Notebook on a minibinder for an OB-fold protein from an Actinomycetota bacterium

The target was an OB-fold domain-containing protein from an Actinomycetota bacterium, and the sequence used may be one domain of it. OB folds are small beta barrels, best known for binding nucleic acids and sugars.

Target sequence: MKTSDATHDRRPLEPPELVYLKGETRCHYTWSTGEVVGSFLGALRDHARILGAVCSGCGRVAVPPLSYCEECCSAMEDYREVGPRGVVMSWTRVAAGFPDAPLPAPFRYVLVKLAGADTSLLHLAPDDERVVVGATLHPEFRKVRRGAITDIKWFVPDESAEERTREQ

The binder was a single chain of 81 residues, with a long first helix, an acidic middle stretch and several strands.

Starting binder sequence: GNVAFLKNAEEFAKSMLIFFRMFGIEIELISEEEEDEEDEEEEEDEEEDDYIYMYVFRINGPYKMYLYFKKDGNFEMDVHH

Predicted starting complex, target first:
Amino acid sequence: MKTSDATHDRRPLEPPELVYLKGETRCHYTWSTGEVVGSFLGALRDHARILGAVCSGCGRVAVPPLSYCEECCSAMEDYREVGPRGVVMSWTRVAAGFPDAPLPAPFRYVLVKLAGADTSLLHLAPDDERVVVGATLHPEFRKVRRGAITDIKWFVPDESAEERTREQ
Amino acid sequence: GNVAFLKNAEEFAKSMLIFFRMFGIEIELISEEEEDEEDEEEEEDEEEDDYIYMYVFRINGPYKMYLYFKKDGNFEMDVHH
Repeated sequence: MKTSDATHDRRPLEPPELVYLKGETRCHYTWSTGEVVGSFLGALRDHARILGAVCSGCGRVAVPPLSYCEECCSAMEDYREVGPRGVVMSWTRVAAGFPDAPLPAPFRYVLVKLAGADTSLLHLAPDDERVVVGATLHPEFRKVRRGAITDIKWFVPDESAEERTREQ
Repeated sequence: GNVAFLKNAEEFAKSMLIFFRMFGIEIELISEEEEDEEDEEEEEDEEEDDYIYMYVFRINGPYKMYLYFKKDGNFEMDVHH
């Protein structure tokens, strides 16, 4: 048993996630995830696979992985592959570039609900009119990967019927 | 209801923080405001309130990113120096 609290008590001893979810001060929006983030990035680098963390208490699958579950504050110590396809939940268009932007403008940020995940992953997408709420996207992985979130270049809409016909 | 709607906005904002940090960009949420002021906005014209919630982040020094959560469930983003 990783922690004695996990067997009969669903809450960690100090559950800052629970306090945050109640709308209190959000001085720690993201929690320490060093080893968990390393596993996520390692899977991108080594296998072109996207992992979510699995809550030991409730089974919720979070992507990107977190150290603690947002719902029950139990440790998230197991991993599960998610996606690779996902559905656009929300998006925003970046019309003008800014220093250190991940892509030249215009482009989109997309919130993608990957198959098998209970949370959504924010990533990049081309400025393509097909990238709208409800659209299905798939990741385009870079050929050379470094263990970074940008090992996924971006998420792209699925091939259209016209594109499929042209490939013949 | 309203709580579920705002929770979707919160998910986008949280995801932005996570993404930027994984991208290697310093980012901090510095303010947020609920702007469901439909009653206030028709003074000028038909342009409904542009957003119902706003997040402001500081990114890599002097830049601020404004995320405006709109009634249609999407965000509008502006980055300023």

The site on the target was mostly greasy. Its centre was a strand surface made by Ser90, Trp91, Thr92, Tyr109, Leu111, Leu122, His123 and Leu124. On one side lay a pocket lined by Phe40, Leu41 and Ile149, with Pro64 nearby; on another, a loop running through Phe98, Pro99, Asp100, Ala101 and Pro102. Polar features were few, chiefly Glu70, Asp100 and the exposed backbone of Thr92 and Ser120.

The starting binder laid its first helix across this surface. Binder Phe12, Met16, Phe19, Phe20, Met22 and Phe23 faced the target's greasy patches, binder Glu11 hydrogen-bonded through its side chain to the backbone of target Ser120, and binder Lys14 formed a salt bridge with target Glu70. The binder's last strand ran beside target Thr92, where the backbones of Phe75 and Met77 made hydrogen bonds. All of this, the structures as well as the affinities, was computed; nothing was measured at the bench. The starting binder served as the first baseline.

The first mutant carried one replacement, asparagine 74 to alanine, in the binder's last strand. Predicted affinity was lower, and the baseline stayed. Asn74 had rested against target Trp91, whereas Ala74 had no lasting contact with the target. The modelled pose also shifted, and the backbone hydrogen bonds from binder Phe75 and Met77 to target Thr92 disappeared. Alanine is probably too small to fill asparagine's place beside the tryptophan.

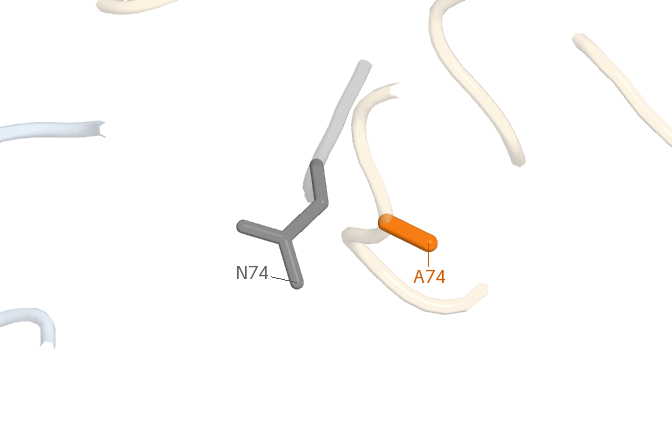
Asparagine 74 to alanine, with the old side chain in gray, the new one in orange and target residues in blue, though none lies close enough to be drawn; the old binder is laid onto the new pose. In every panel, a dashed line is a polar contact in that particular model; some don't hold up in repeat predictions, and the text doesn't count them.

The next mutant combined phenylalanine 12 to arginine with methionine 22 to alanine, both in the first helix. Its predicted affinity was lower than the baseline's, which was kept. Phe12 had covered target Ser90, Trp91, Thr92, Leu111 and Leu122, while Met22 had reached Phe40, Leu41, Pro64 and Ile149. The mutant gave no reliable model of the complex, so its new contacts could not be read. A charged arginine in a greasy patch and a small alanine in a pocket are both plausible causes, and the pair cannot be separated.

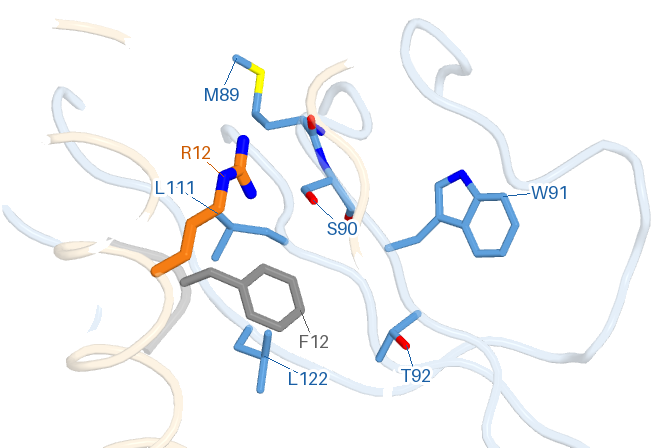
Phenylalanine 12 to arginine, laid onto the earlier design's pose, with target Met89, Ser90, Trp91, Thr92, Leu111 and Leu122.

Glycine 73 to valine came next, one position before Asn74 in the last strand. This replacement also lowered predicted affinity, and the baseline was unchanged. Gly73 had made only slight contact with target Ser90. No trustworthy pose came back for the valine mutant; the likely trouble is added bulk where the strand runs close to the target.

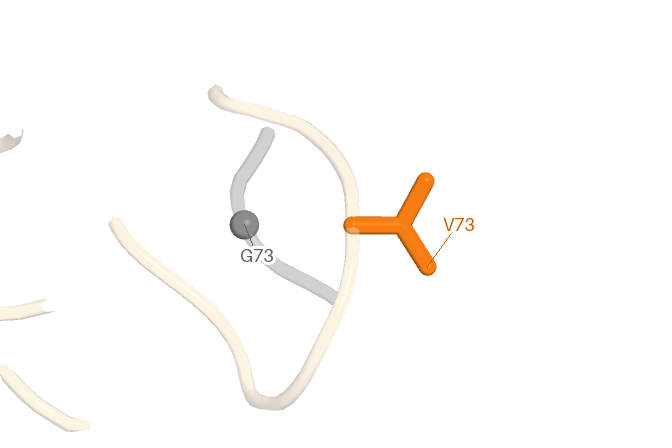
Glycine 73 to valine, laid onto the earlier design's pose, with no target residue close enough to be drawn.

Position 74 was then revisited with asparagine 74 to phenylalanine. Predicted affinity was again lower, so the baseline remained in place. The original asparagine touched target Trp91, and a large aromatic ring might have been expected to do the same, but the modelled complex was too uncertain to show whether it did. Taken with the alanine mutant, this suggests that position 74 suits a side chain of middling size and polar character.

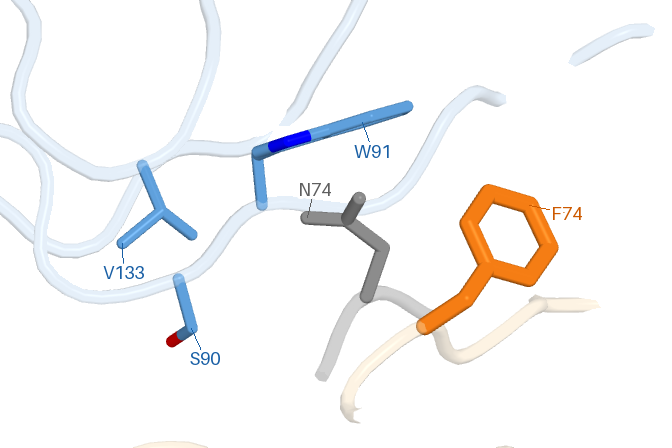
Asparagine 74 to phenylalanine, with target Ser90, Trp91 and Val133.

Another helix mutant paired glutamate 11 to serine with phenylalanine 19 to valine. Here the drop in predicted affinity was large, and the baseline was retained. Glu11 had lain against target Leu111 while its side chain hydrogen-bonded to the backbone of Ser120. Phe19 had sat at the heart of the interface, against Tyr109, Leu122, His123, Leu124 and Ile149. The mutant's pose could not be trusted. Both new side chains are smaller than the old ones, so lost reach is a reasonable guess, though the two effects stay entangled.

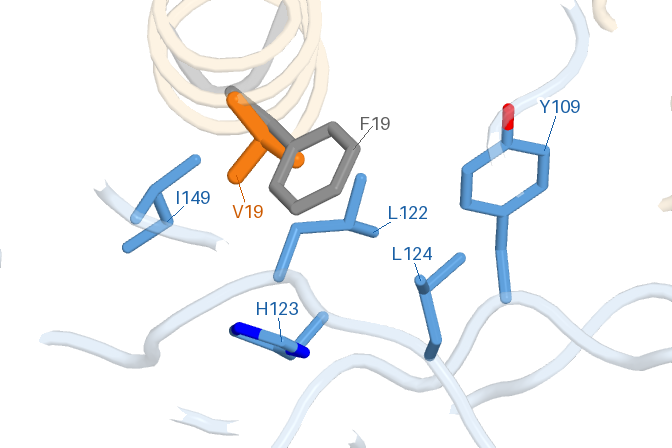
Phenylalanine 19 to valine, laid onto the earlier design's pose, with target Tyr109, Leu122, His123, Leu124 and Ile149.

A further mutant joined serine 15 to glutamine, in the first helix, with isoleucine 25 to leucine, in the loop just after it. Predicted affinity was higher, and this mutant became the new baseline. Ser15 had only grazed target Leu111, Ser120 and Leu122; Gln15 lay firmly against Leu111 and Leu122, and its side chain hydrogen-bonded to the backbone of Ser120. Ile25 had made slight contact with Asp100, while Leu25 rested on both Phe98 and Asp100. The pose shifted as well: binder Phe19 gained Pro102 but lost Tyr109, Phe23 gained Ala101, and Tyr63 gained Phe98. Glutamine's length and its polar end probably helped it reach the backbone, but the gain belongs to the pair.

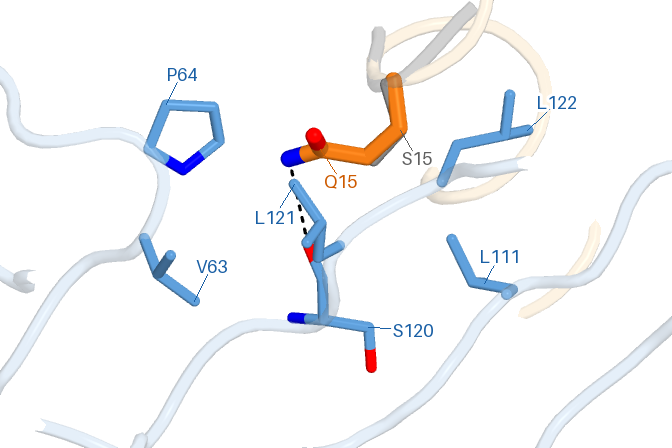
Serine 15 to glutamine, with target Val63, Pro64, Leu111, Ser120, Leu121 and Leu122.

On this new baseline, leucine 67 to tyrosine was tried together with phenylalanine 75 to valine, on two of the binder's strands. Predicted affinity was much lower, and the mutant was not carried forward. Leu67 had no lasting contact with the target, whereas Tyr67 lay against Thr92. Val75 kept the contact with Thr92 and the backbone hydrogen bond that Phe75 had made. Elsewhere the pose shifted, and contacts were lost between binder Phe19 and target Pro102, Phe23 and Ala101, and Leu25 and Phe98. The bulkier tyrosine may have disturbed the fit, but this mutant alone could not settle which replacement was responsible.

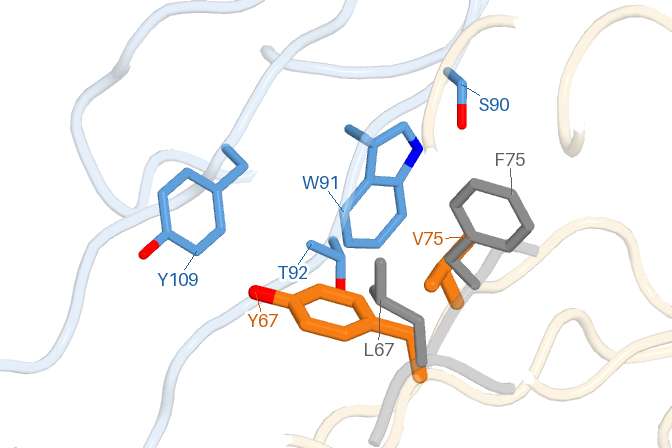
Phenylalanine 75 to valine and leucine 67 to tyrosine, with target Ser90, Trp91, Thr92 and Tyr109.

Glutamate 11 to proline and leucine 67 to alanine were then combined. This mutant too had much lower predicted affinity, leaving the baseline as it was. Glu11 had touched target Leu111 and hydrogen-bonded through its side chain to the Ser120 backbone; Leu67 had no steady partner on the target. No dependable pose was obtained. Proline lacks glutamate's acidic group and fits poorly inside a helix, which makes it the likelier culprit, though the alanine was never tested apart from it.

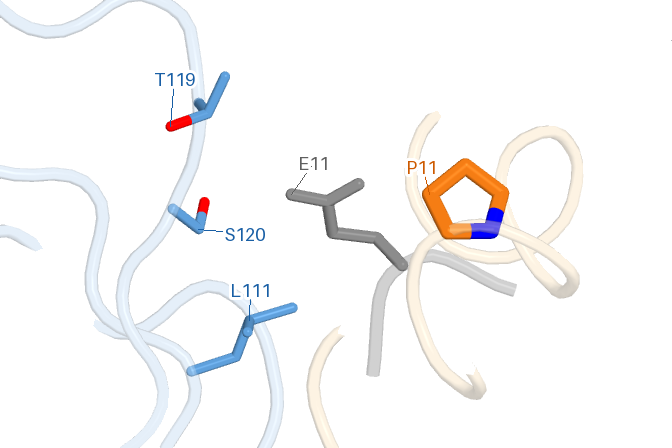
Glutamate 11 to proline, laid onto the earlier design's pose, with target Leu111, Thr119 and Ser120.

Leucine 25 to valine was next paired with phenylalanine 75 to tyrosine. Predicted affinity came out lower, and the baseline held. Val25 kept its contact with target Asp100 but lost Phe98. Tyr75 added Ser90 to its contact with Thr92, yet no longer made the backbone hydrogen bond to Thr92. The pose moved, giving binder Phe19 a contact with Tyr109 but costing Glu11 its hydrogen bond to the Ser120 backbone, and costing Ile59 and Tyr63 their hold on Phe98. Valine is shorter than leucine, which may explain the loss at position 25; the overall drop cannot be divided between the two.

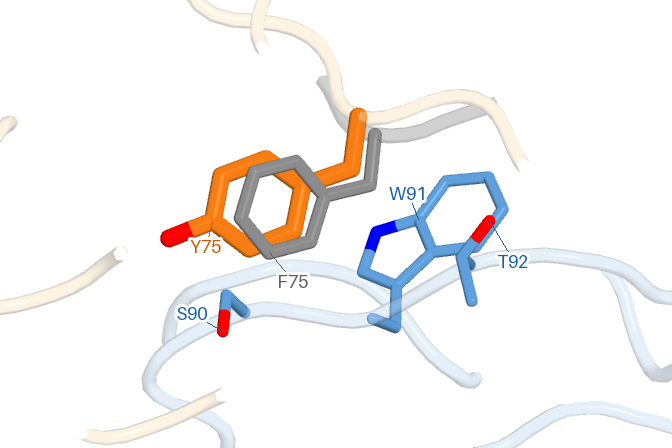
Phenylalanine 75 to tyrosine, with target Ser90, Trp91 and Thr92.

A single replacement followed in the first helix, phenylalanine 20 to leucine. It raised predicted affinity, and the mutant became the baseline. Phe20 had rested on target Phe98 and Tyr109. Leu20 kept Tyr109 and exchanged Phe98 for Pro102, while the neighbouring binder Phe19 gained a contact with Tyr109. A slimmer greasy side chain probably leaves more room for Phe19 here.

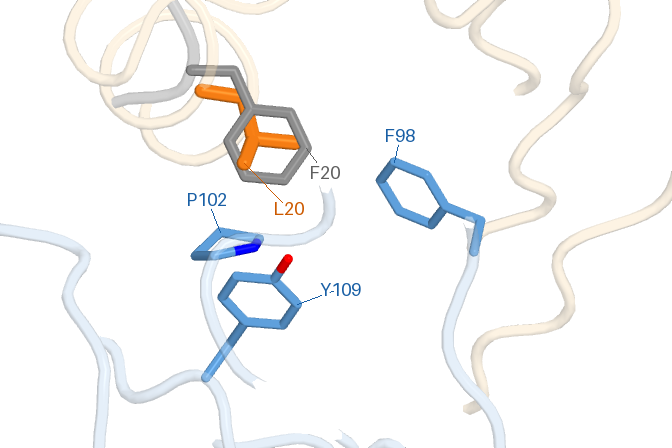
Phenylalanine 20 to leucine, with target Phe98, Pro102 and Tyr109.

Methionine 77 to alanine was tested alone in the last strand. Predicted affinity was lower, and the baseline did not change. Met77 had spanned target Thr92 and Tyr109. Ala77 still touched Thr92, and its backbone hydrogen-bonded there, but Tyr109 was out of reach. The lost greasy contact apparently outweighed the added hydrogen bond.

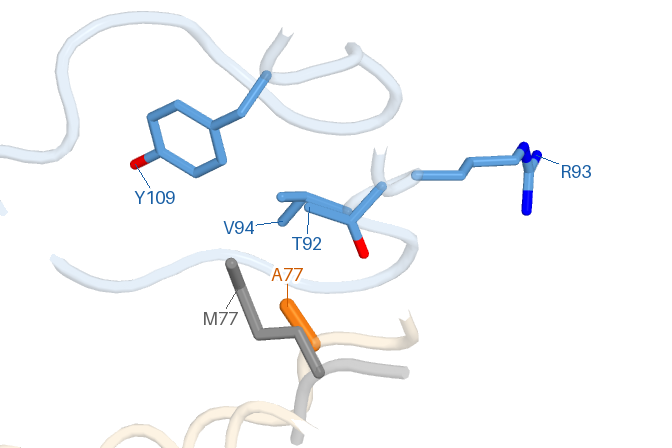
Methionine 77 to alanine, with target Thr92, Arg93, Val94 and Tyr109.

The following mutant brought back phenylalanine 75 to valine, this time with valine 79 to isoleucine, both in the last strand. Predicted affinity was higher, and the pair went into the baseline. In the preceding baseline Phe75 had held target Thr92 only through its backbone hydrogen bond; Val75 kept that bond and laid its side chain against Thr92 too. Ile79 stayed on Phe98, as Val79 had been. The pose shifted slightly in ways the contacts do not detail. A compact, branched side chain may suit the space beside Thr92, although the credit is shared. The result also showed that valine at position 75 was compatible with a gain, which throws more suspicion on the earlier tyrosine 67.

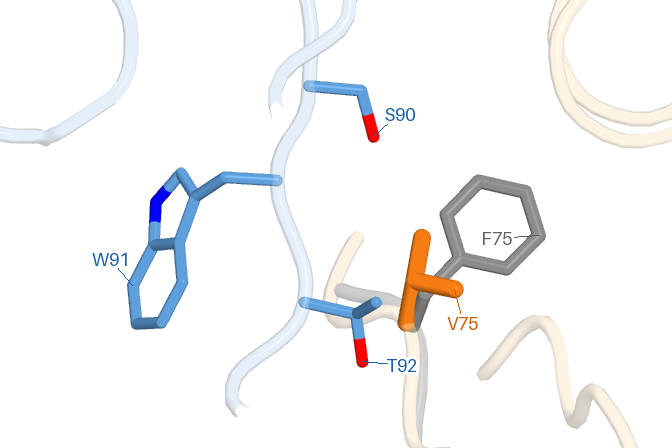
Phenylalanine 75 to valine, with target Ser90, Trp91 and Thr92.

Methionine 22 to phenylalanine was combined with methionine 77 to alanine. The predicted affinity of this mutant was much lower, and the baseline stood. Phe22 actually touched more of the pocket than Met22 had, adding target Val37 and Pro64 to Phe40, Leu41 and Ile149. Ala77 again gave up Tyr109 while gaining a backbone hydrogen bond to Thr92, and binder Leu20 lost Pro102. Alanine 77 had already proved unfavorable by itself in the predictions; the rigid ring at position 22 evidently did not make up for it.

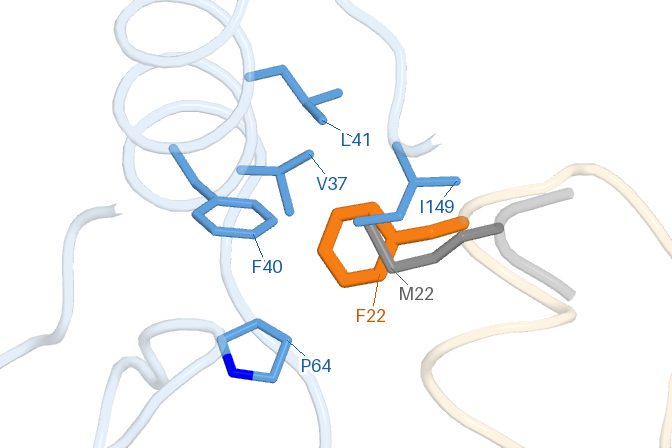
Methionine 22 to phenylalanine, with target Val37, Phe40, Leu41, Pro64 and Ile149.

Valine 3 to arginine, near the start of the first helix, left predicted affinity essentially unchanged, and the existing baseline was kept. Neither Val3 nor Arg3 had a steady contact with the target. Binder Lys14 picked up a contact with target Tyr29, without visible benefit. Position 3 seems to lie outside the working interface.

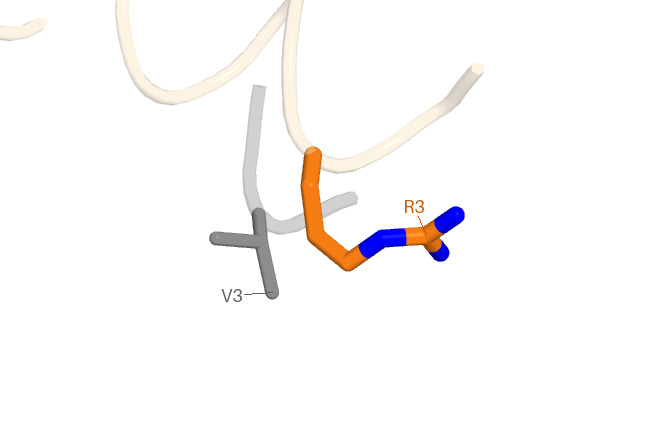
Valine 3 to arginine, with no target residue close enough to be drawn.

Phenylalanine 19 to leucine then tested the centre of the helix on its own. Predicted affinity was lower, and Phe19 stayed in the baseline. Leu19 kept target Tyr109, Leu122, His123 and Ile149 but lost Leu124. After a shift in the pose, binder Phe23 moved onto His123, Leu124 and Ile149 and let go of Ala101, and Leu20 lost Pro102. Leucine is smaller and has no aromatic ring, so it probably fills this central place less well.

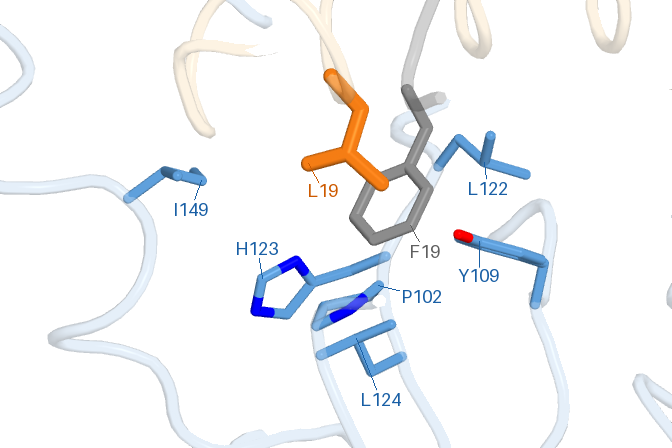
Phenylalanine 19 to leucine, with target Pro102, Tyr109, Leu122, His123, Leu124 and Ile149.

Two loop positions were changed together: glycine 24 to aspartate and asparagine 60 to glutamine. Predicted affinity was lower, and neither was carried forward. Position 24 had no steady target contact before or after. Gln60 looked better than Asn60 locally, resting on target Phe98 and hydrogen-bonding to Asp100, which Asn60 had only brushed. Binder Phe23 exchanged Ala101 for Ile149, and Ile79 gained Gly97. These contacts do not explain the drop.

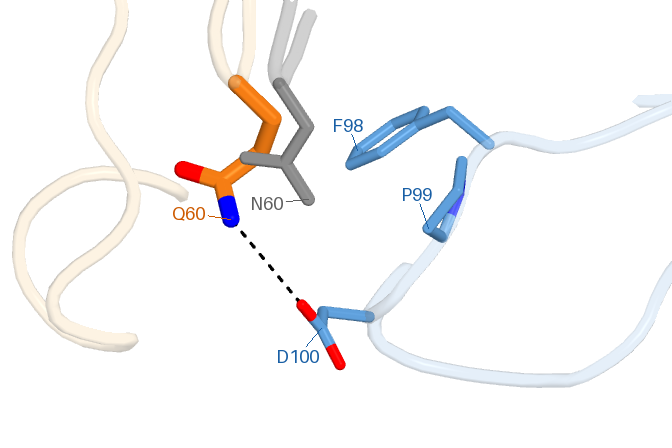
Asparagine 60 to glutamine, with target Phe98, Pro99 and Asp100.

Methionine 22 to lysine was paired with glutamate 32 to lysine. Predicted affinity was much lower, and the baseline was left untouched. Met22 had filled the pocket of target Phe40, Leu41 and Ile149, while Glu32 had no lasting contact. The mutant yielded no pose worth reading. A charged lysine is a poor match for so greasy a pocket, which is the likelier reason, but the second replacement was not tested separately.

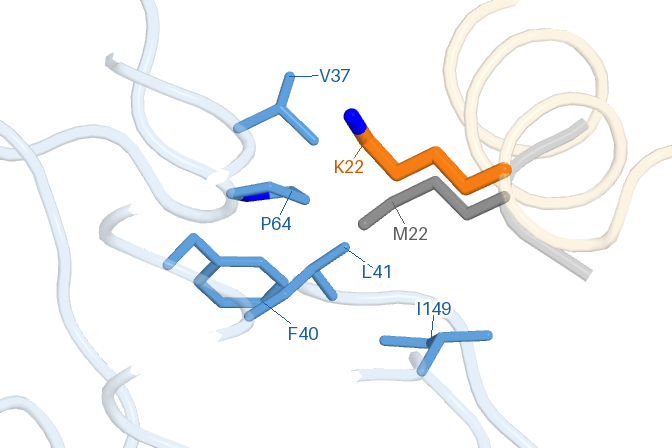
Methionine 22 to lysine, laid onto the earlier design's pose, with target Val37, Phe40, Leu41, Pro64 and Ile149.

The best design overall was therefore the baseline set by the valine 75 and isoleucine 79 mutant. It differed from the start by glutamine 15, leucine 20, leucine 25, valine 75 and isoleucine 79, and its predicted affinity was much higher than the starting binder's. Its interface was modelled with confidence.

Final binder sequence: GNVAFLKNAEEFAKQMLIFLRMFGLEIELISEEEEDEEDEEEEEDEEEDDYIYMYVFRINGPYKMYLYFKKDGNVEMDIHH

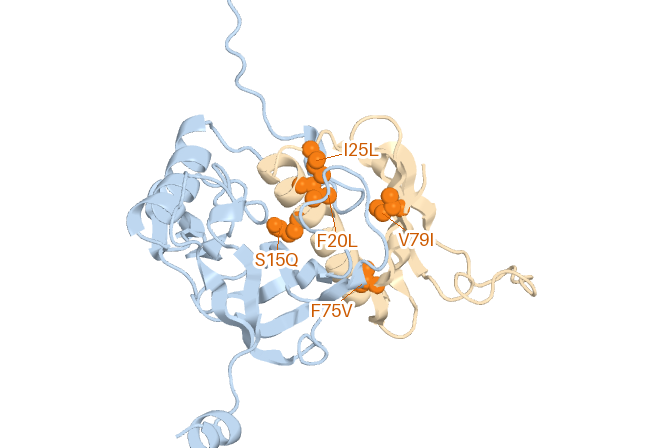
The whole final complex, with the target in pale blue, the binder in pale orange, and the side chains that differ from the start shown as orange spheres.

What the predictions favored for this target was a greasy helix face with a few well-placed polar groups. Position 19 carried the centre: it wanted phenylalanine, since leucine alone lowered predicted affinity and valine was part of a much weaker pair. Position 20, by contrast, did better with leucine than with phenylalanine. Position 22 appeared to want flexible, uncharged methionine for the Phe40, Leu41 and Ile149 pocket; alanine, phenylalanine and lysine all appeared in weaker mutants, but always with a partner. Phenylalanine 12 likewise looked worth keeping over arginine, with the same reservation.

Along the helix's polar edge, glutamate 11 and glutamine 15 both reached the backbone of target Ser120. Serine and proline at position 11 came with large losses, and glutamine 15 with a gain, though none was tested alone. Lysine 14, paired with target Glu70, was never varied.

On the last strand, the predictions favored glycine at 73, asparagine at 74 and methionine at 77, each supported by single replacements. Valine at 75 and isoleucine at 79 came with a gain as a pair, and leucine at 25 looked better than valine or isoleucine for meeting target Phe98, again only in combinations. The things to avoid were charge in the greasy pockets, shrinking the side chains that fill them, and bulk at position 73. A new contact was no guarantee either: glutamine 60 and phenylalanine 22 both gained contacts in mutants with lower predicted affinity.